# Designing a minibinder against an HxlR-type helix-turn-helix protein

The target is an HTH hxlR-type domain-containing protein from Bacteroidota.

Target sequence: MENIEKRCPVEVAVELLGGKWKLPIIHALVKNSPKRFKELEREITGITPTVLTAQLRMLESARLVKREVYATVPPTVEYSLTDLGKSTQVMILELEKWGAFYQHTKSALDDAV

Starting binder sequence: SLKSEKKRKKALKKILKVFLKAAKELVHEKDEDKIEEVSDEAIEEGVKVLVKLIGPKREDYARRLIRQWFLQYLVEYVEEEQAKEKEEEEQ

In silico complex, binder last:
């Protein structure tokens, strides 16, 4: 349908990982995995349970996140990165580094006024 | 062509009605299991409507499309409703 080979690889990554929540979710799972739903909810400021659920289902469909159910009482549900999801780790950490650099640089520039 | 377009528009309206009902139910829901249950029901109902239009042999395609569409619709609905509630609280 849409021909993926005609698209810039950066554009593919932005469409796949873009939006307000997907990168924060993946970042949380890169830092420490597996996590339970409530751990993700607490860690990602401002996300609601409904949005988190929808985002996790999207990431599962993209094969970046997996959901595992363990037969405990009550059942334990955990989220983690697939091998494909783990392959984003270097990119996510570099984005984090650049984001932090930008924030400090912008703050210093604004304070110089 | 016109008759076929009317069928597609009718199916679209049915699907959006199902999505809206589910989104309204879920906008303040906090229980992951309940969110999954209501979402799965909305997706199944949307798939039934779309399959009637495009045929049962395309059910796997219909399911992927409806699921993707519903999840995006749900996120946009919830975030829009939260933005409105924030503005009302600040007045």
């Amino acid at each position: 349908m849409e021909n993926i080979e005609k698209r810039c690889p950066v554009e593919v990554a932005v469409e796949l990982l873009g939006g307000k929540w997907k990168l924060p979710i993946i970042h949380a799972l890169v830092k420490n995995s597996p996590k339970r739903f409530k751990e993700l909810e607490r860690e990602i400021t401002g996300i609601t349970p409904t949005v988190l659920t929808a985002q996790l289902r999207m990431l599962e469909s993209a094969r970046l996140v997996k959901r595992e159910v363990y037969a405990t009482v009550p059942p334990t549900v955990e989220y983690s990165l697939t091998d494909l999801g783990k392959s984003t780790q270097v990119m996510i950490l570099e984005l984090e580094k650049w984001g932090a650099f930008y924030q400090h640089t912008k703050s210093a520039l604004d304070d110089a006024v | 062509s016109l008759k076929s377009e009317k069928k597609r528009k009718k199916a679209l309206k049915k699907i959006l009605k199902v999505f809206l009902k589910a989104a309204k139910e879920l906008v303040h829901e906090k229980d992951e299991d309940k969110i999954e249950e209501v979402s799965d029901e909305a997706i199944e109902e949307g798939v039934k409507v779309l399959v009637k239009l495009i045929g049962p042999k395309r059910e796997d395609y219909a399911r992927r499309l409806i699921r993707q569409w519903f999840l995006q619709y749900l996120v946009e609905y919830v975030e829009e409703e939260q933005a409105k509630e924030k503005e009302e609280e600040e007045q």

Every structure and outcome here is a computer prediction, and no binding was measured.

## Mutant 1

Q: Binder Glu36, in helix 2, forms a salt bridge with target Arg57, and Leu74, in helix 3, rests on target Thr50. What happens with Glu36 to Gln and Leu74 to Phe?

A: Predicted binding is greatly reduced, so the starting design remains the parent sequence. Gln36 has no salt bridge and only grazes the target. Phe74 reaches target Thr50 and Ala54, but binder Leu26 and Glu29 lose their backbone hydrogen bonds to Thr50. The larger ring may disturb the fit there, though the two substitutions are not separated.

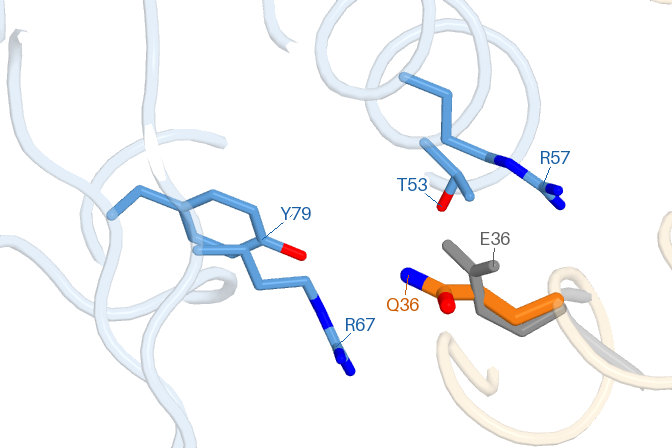
Glu36 to Gln near target Thr53, Arg57, Arg67 and Tyr79, with the old side chain gray, the new one orange and target residues blue. Dashes in these pictures mark polar contacts in a single prediction; the text goes by what most predictions agree on, which may be fewer bonds.

## Mutant 2

Q: In helix 3, binder Arg67 hydrogen-bonds to target Ser61 and lies against the like-charged Arg57, while Leu71 covers target Ala54, Arg57 and Met58. What follows from Arg67 to Leu and Leu71 to Tyr?

A: Predicted binding is improved, and this mutant becomes the parent sequence. Leu67 only brushes Arg57 and Ser61, and Tyr71 covers the same residues as the leucine did. Relief of charge repulsion, a broader side chain over the patch, or both could be responsible.

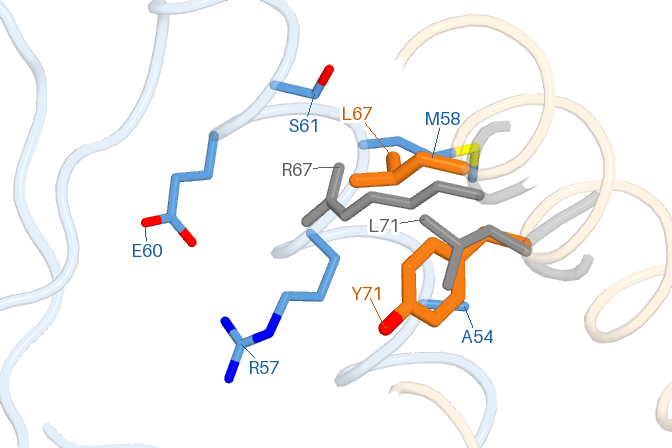
Leu71 to Tyr and Arg67 to Leu beside target Ala54, Arg57, Met58 and Ser61.

## Mutant 3

Q: Binder Leu67 lightly contacts target Arg57 and Ser61, and Tyr71 lies over Ala54, Arg57 and Met58. How do Leu67 to Arg and Tyr71 to Gln fare?

A: They reduce predicted binding, and the parent sequence stays. Gln71 reaches the same patch, the restored arginine only skims Ser61, and binder Lys30 leaves target Pro49. Glutamine probably suits this largely nonpolar surface less well, and the returning positive charge may also cost something.

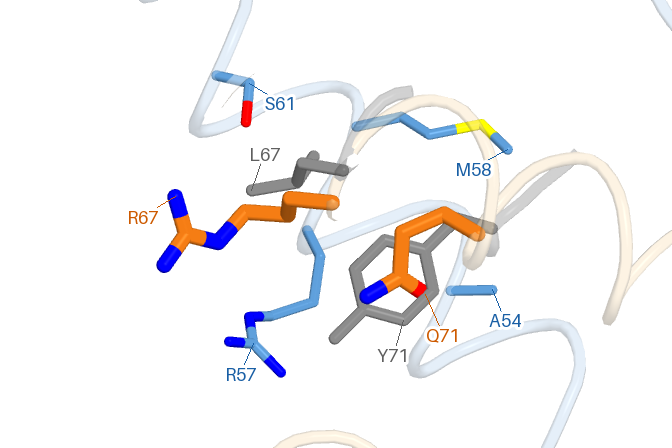
Tyr71 to Gln and Leu67 to Arg beside target Ala54, Arg57, Met58 and Ser61.

## Mutant 4

Q: Binder Glu36 now forms salt bridges with target Arg57 and Arg67, while Gln68, in helix 3, grazes target Met58 and Ser61. What do Glu36 to Leu and Gln68 to Asn do?

A: The pair improves predicted binding and is carried forward in the new parent sequence. Leu36 nestles against target Thr53 and Arg57, Asn68 hydrogen-bonds to Ser61, and binder Glu32 takes over the salt bridge to target Arg67. An arginine's long hydrocarbon stem can be a good partner for leucine, but either substitution may supply the gain.

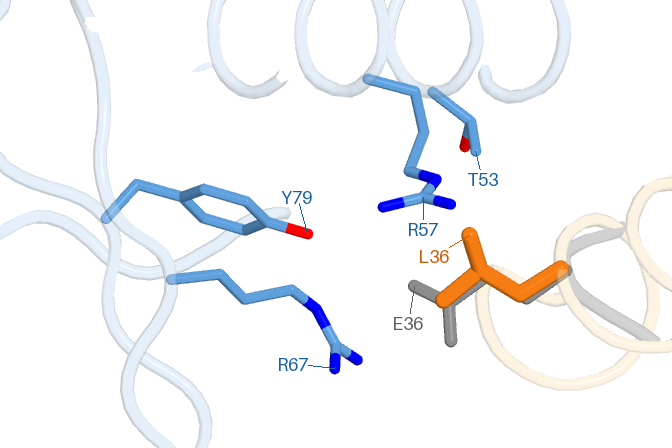
Glu36 to Leu among target Thr53, Arg57, Arg67 and Tyr79.

## Mutant 5

Q: Binder Glu41, in helix 2, has no lasting contact with the target, and Gln82, in helix 3, skims target Gly46 and Thr48. What comes of Glu41 to Lys and Gln82 to His?

A: Predicted binding is essentially unchanged, and neither substitution is kept. Lys41 also stays clear of the target, while His82 settles against Thr48. Both positions seem peripheral, which would explain why a charge reversal and an added contact count for little.

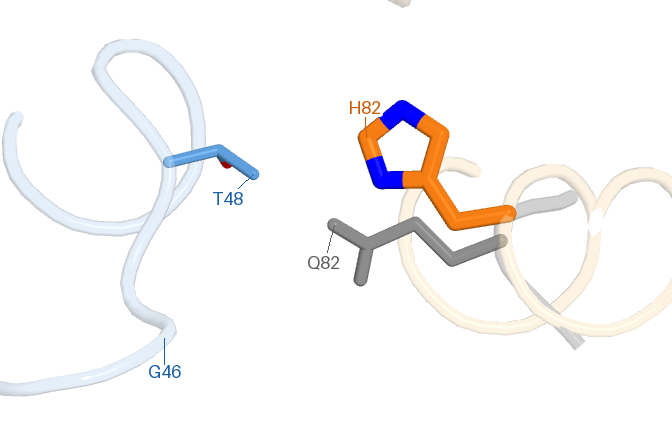
Gln82 to His near target Gly46 and Thr48.

## Mutant 6

Q: Binder Lys30, in the loop before helix 2, leans on target Pro49, and Asp40, in helix 2, forms a salt bridge with target Arg57. What is the effect of Lys30 to Arg and Asp40 to Gln?

A: The parent sequence stands, as predicted binding is about the same. Arg30 keeps the Pro49 contact and adds a salt bridge to the target's Glu41, while Gln40 loses touch with the target. The gain and loss may cancel, or neither bridge may matter much.

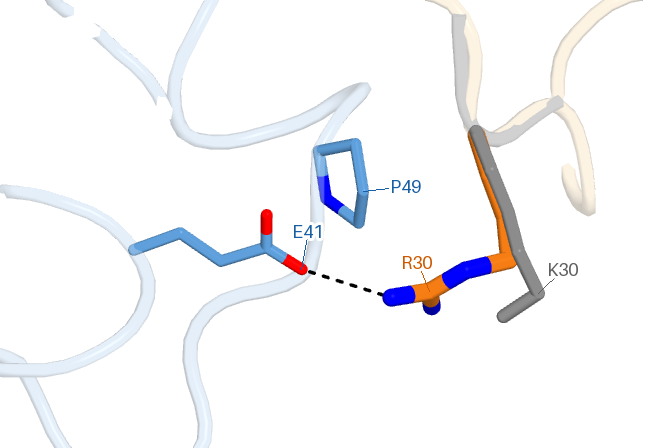
Lys30 to Arg beside target Glu41 and Pro49.

## Mutant 7

Q: Binder Leu36 sits against target Thr53 and Arg57, and Leu67 brushes Arg57 and Ser61. How does the design respond to Leu36 to Glu and Leu67 to Glu?

A: Predicted binding is reduced, and both leucines stay. Glu36 regains its salt bridges to target Arg57 and Arg67, but binder Glu67 finds no stable partner. Binder Glu32 loses its links to target Arg67 and Tyr79, so the neighboring glutamates may be competing for the same arginine.

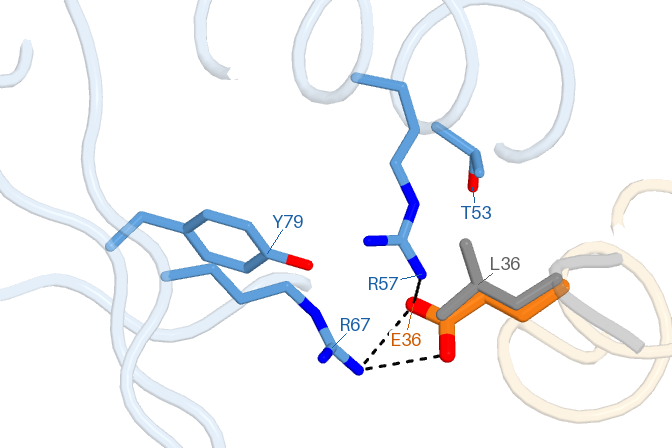
Leu36 to Glu among target Thr53, Arg57, Arg67 and Tyr79.

## Mutant 8

Q: The same binder leucines flank target Arg57. What if Leu36 to Glu is paired with Leu67 to Gln?

A: This also reduces predicted binding and is not kept. Glu36 again bridges both target arginines, displacing binder Glu32 from target Arg67. Gln67 makes no lasting contact, and binder Lys30 leaves Pro49. A negative charge at binder position 67 therefore seems not to be the whole explanation for mutant 7.

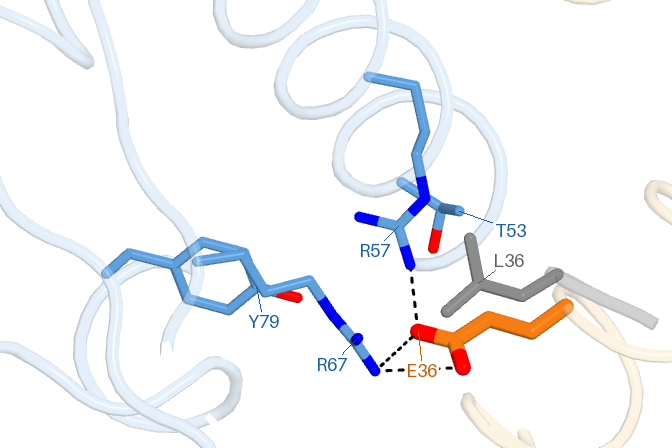
Leu36 to Glu, with target Thr53, Arg57, Arg67 and Tyr79 drawn.

## Mutant 9

Q: Binder Leu36 contacts target Thr53 and Arg57, with Leu67 just reaching Arg57 and Ser61. What about Leu36 to Phe together with Leu67 to Gln?

A: Again predicted binding is reduced, leaving the parent sequence in place. Phe36 spreads across target Thr53, Arg57 and Arg67, and Gln67 makes only light contact. Binder Tyr71 gains a hydrogen bond to Arg57, but Asn68 loses its bond to Ser61. The ring may be too bulky, or binder Leu67 may matter more than its faint contacts suggest, since every mutant replacing it fares worse.

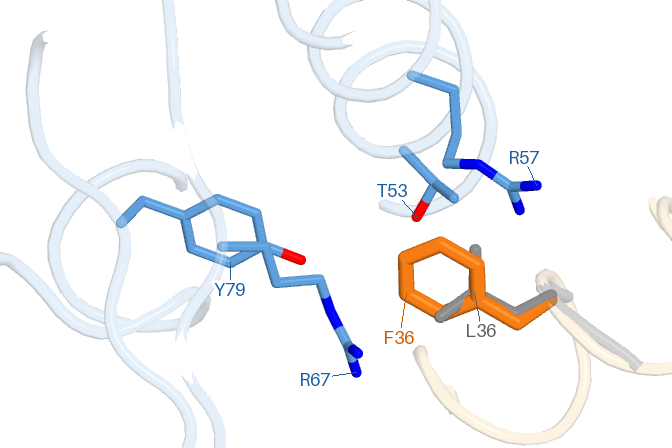
Leu36 to Phe among target Thr53, Arg57, Arg67 and Tyr79.

## Mutant 10

Q: Binder Glu29, in the loop, makes a backbone hydrogen bond to target Thr50. Glu32, in helix 2, rests on target Phe37, pairs with Arg67 and hydrogen-bonds to Tyr79. What do Glu29 to Leu and Glu32 to Tyr bring?

A: They bring a large reduction in predicted binding and are discarded. Leu29 loses the bond to Thr50. Tyr32 keeps the Phe37 and Tyr79 contacts and reaches Thr53, but cannot form the salt bridge. Binder Val75 and Val78 also lose contact with target Val51 and Thr50, respectively, suggesting that the disturbance spreads to helix 3.

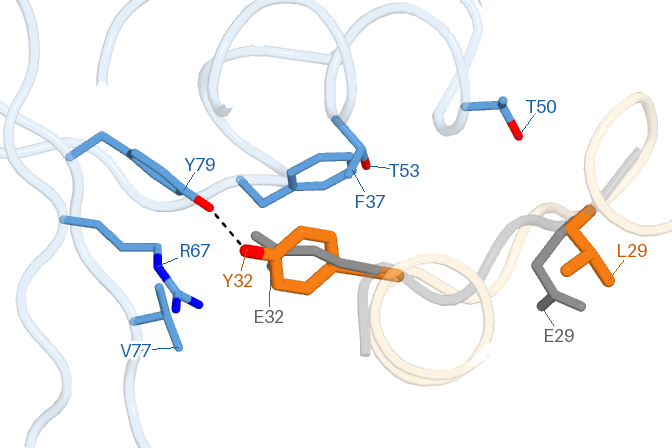
Glu32 to Tyr and Glu29 to Leu near target Phe37, Thr50, Thr53, Arg67 and Tyr79.

## Mutant 11

Q: Binder Ile35, in helix 2, fits against target Pro49, Thr50 and Thr53, and Leu74 also meets Thr50. What results from Ile35 to Phe and Leu74 to Ile?

A: Predicted binding is sharply reduced, so the parent sequence is retained. Phe35 trades Pro49 for Ala54, and Ile74 hardly reaches Thr50. Binder Glu32, Leu36 and Asn68 lose their contacts with target Phe37, Thr53 and Ser61, respectively. Both substitutions remain hydrophobic, so shape is the likely problem.

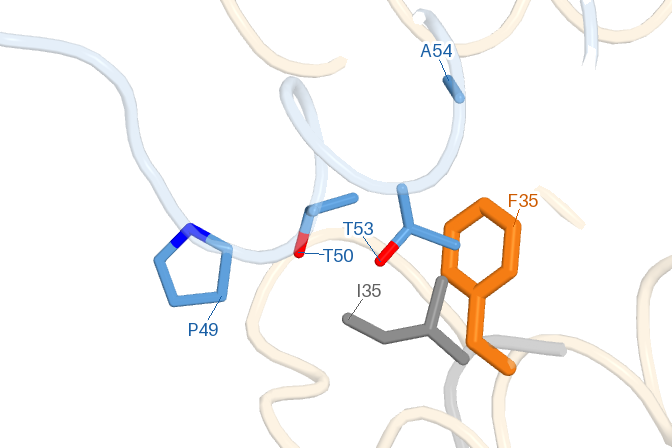
Ile35 to Phe against target Pro49, Thr50, Thr53 and Ala54.

## Mutant 12

Q: Along helix 3, binder Tyr71 covers target Ala54, Arg57 and Met58, and Val75 meets target Val51. How do Tyr71 to Phe and Val75 to Leu perform?

A: The mutant shows reduced predicted binding and is set aside. Both new side chains touch the same residues as before, so the contacts do not explain the result. The missing hydroxyl or the extra bulk at position 75 could be responsible.

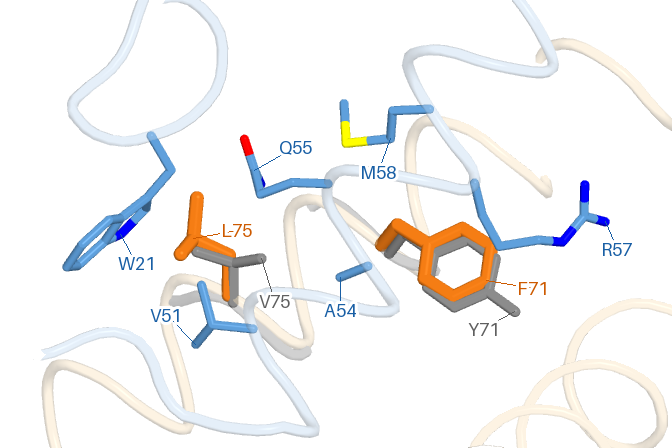
Tyr71 to Phe and Val75 to Leu near target Val51, Ala54, Arg57 and Met58.

## Mutant 13

Q: Binder Glu32 engages target Phe37, Arg67 and Tyr79, while Gln82 grazes Gly46 and Thr48. What happens with Glu32 to Tyr and Gln82 to Asp?

A: Predicted binding is reduced, and neither is adopted. Tyr32 holds on to Phe37 and Tyr79 but lacks the salt bridge, and Asp82 has no consistent contact. Since position 82 tolerated change in mutant 5, the lost charge at 32 is the likelier cause.

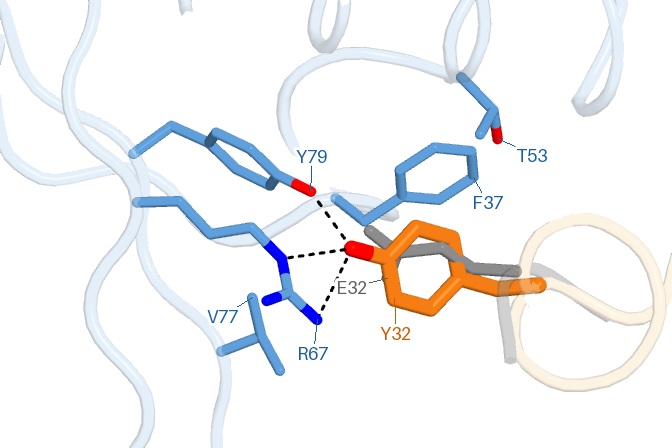
Glu32 to Tyr among target Phe37, Thr53, Arg67 and Tyr79.

## Mutant 14

Q: Further along helix 3, binder Val78 rests on target Thr50 and Val51, and Glu79 hydrogen-bonds to target Trp21. What follows from Val78 to Lys and Glu79 to Val?

A: A steep reduction in predicted binding follows, and the parent sequence stays. Lys78 touches Thr48 and Val51 but leaves Thr50, while Val79 no longer engages the target. Valine's side chain cannot accept a hydrogen bond from tryptophan, and lysine brings charge to a largely nonpolar spot, so both may contribute.

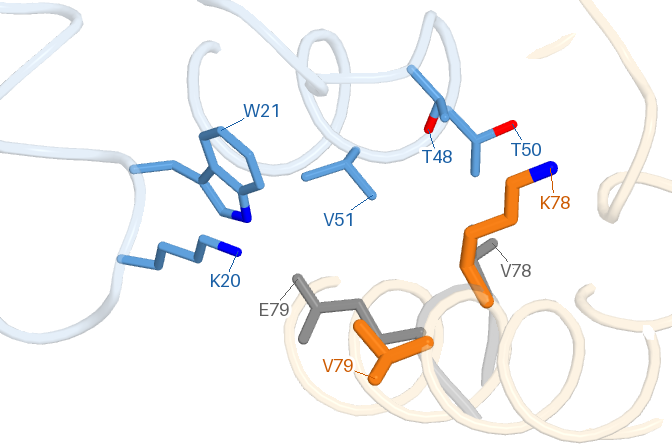
Val78 to Lys and Glu79 to Val near target Lys20, Trp21, Thr48, Thr50 and Val51.

## Mutant 15

Q: Binder Tyr71 lies over target Ala54, Arg57 and Met58, and Leu74 sits on Thr50. What do Tyr71 to Trp and Leu74 to Ser do?

A: Predicted binding is greatly reduced, and both are dropped. Trp71 shifts from Met58 toward Thr53, and Ser74 falls short of the target. Binder Leu26 now leans on Thr50, but Glu29 and Asn68 lose their hydrogen bonds to Thr50 and Ser61. Every replacement of Leu74 accompanies a large loss, hinting that its shape matters, although none is tested alone.

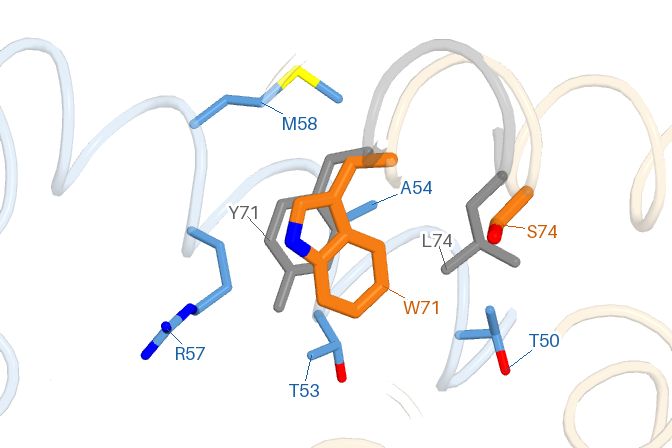
Tyr71 to Trp and Leu74 to Ser near target Thr50, Thr53, Ala54, Arg57 and Met58.

## Mutant 16

Q: Binder Leu36 lies against target Thr53 and Arg57, and Gln82 skims Gly46 and Thr48. What is the outcome of Leu36 to Ile and Gln82 to Asp?

A: Predicted binding is roughly unchanged, so the parent sequence is kept. Ile36 lightly touches target Thr53, Arg57 and Arg67, Asp82 grazes Thr48, and binder Tyr71 gains a hydrogen bond to Arg57. A similarly sized aliphatic residue seems acceptable at 36, and the tolerance of Asp82 further implicates Tyr32 in mutant 13.

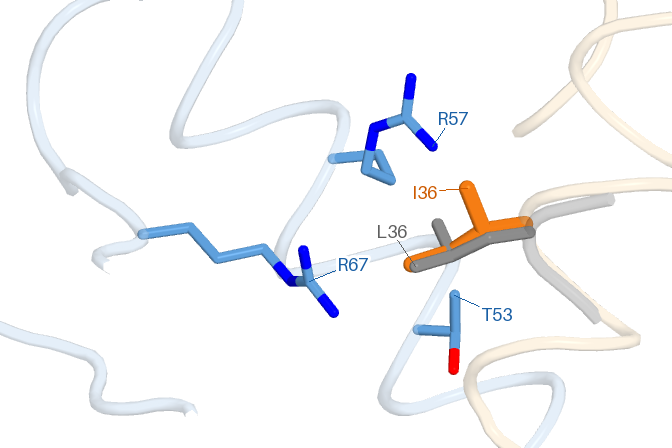
Leu36 to Ile beside target Thr53, Arg57 and Arg67.

## The final design and what the target favors

Mutant 4 is the best design overall, carrying Glu36 to Leu, Arg67 to Leu, Gln68 to Asn and Leu71 to Tyr. Its predicted binding is greatly improved over the start, and its interface is modelled with confidence.

Final binder sequence: SLKSEKKRKKALKKILKVFLKAAKELVHEKDEDKILEVSDEAIEEGVKVLVKLIGPKREDYARRLILNWFYQYLVEYVEEEQAKEKEEEEQ

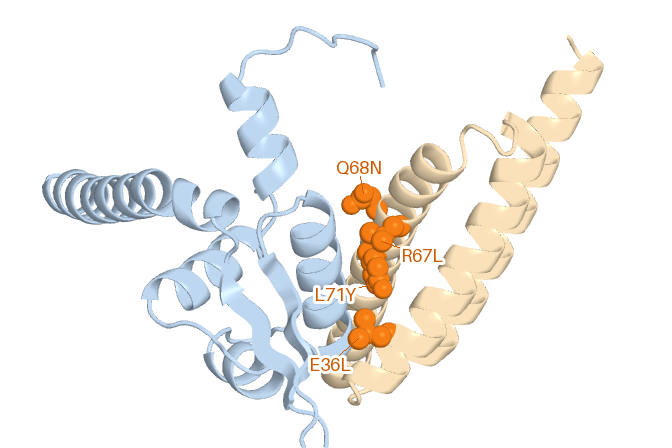
The final complex, with the target pale blue, the binder pale orange and side chains that differ from the start as orange spheres.

Because substitutions come in pairs, preferences at single positions are inferences. The predictions favor a close nonpolar fit along the target helix from Pro49 to Met58, supplied by binder Ile35, Tyr71, Leu74, Val75 and Val78, with backbone hydrogen bonds from Leu26 and Glu29 to target Thr50. Around target Arg57, they favor leucine or isoleucine at binder position 36 and leucine at 67.

The favored polar contacts surround this core: binder Glu32 with target Arg67 and Tyr79, Asn68 with Ser61, and Glu79 with Trp21. Binder positions 30, 40, 41 and 82 appear more tolerant.

The predictions argue against reshaping the side chains around target Thr50 and Val51, placing a charged or polar residue at binder position 67, or giving up Glu32 or Tyr71. They also discourage trading the binder's leucines near Arg57 for polar residues, even when that adds salt bridges.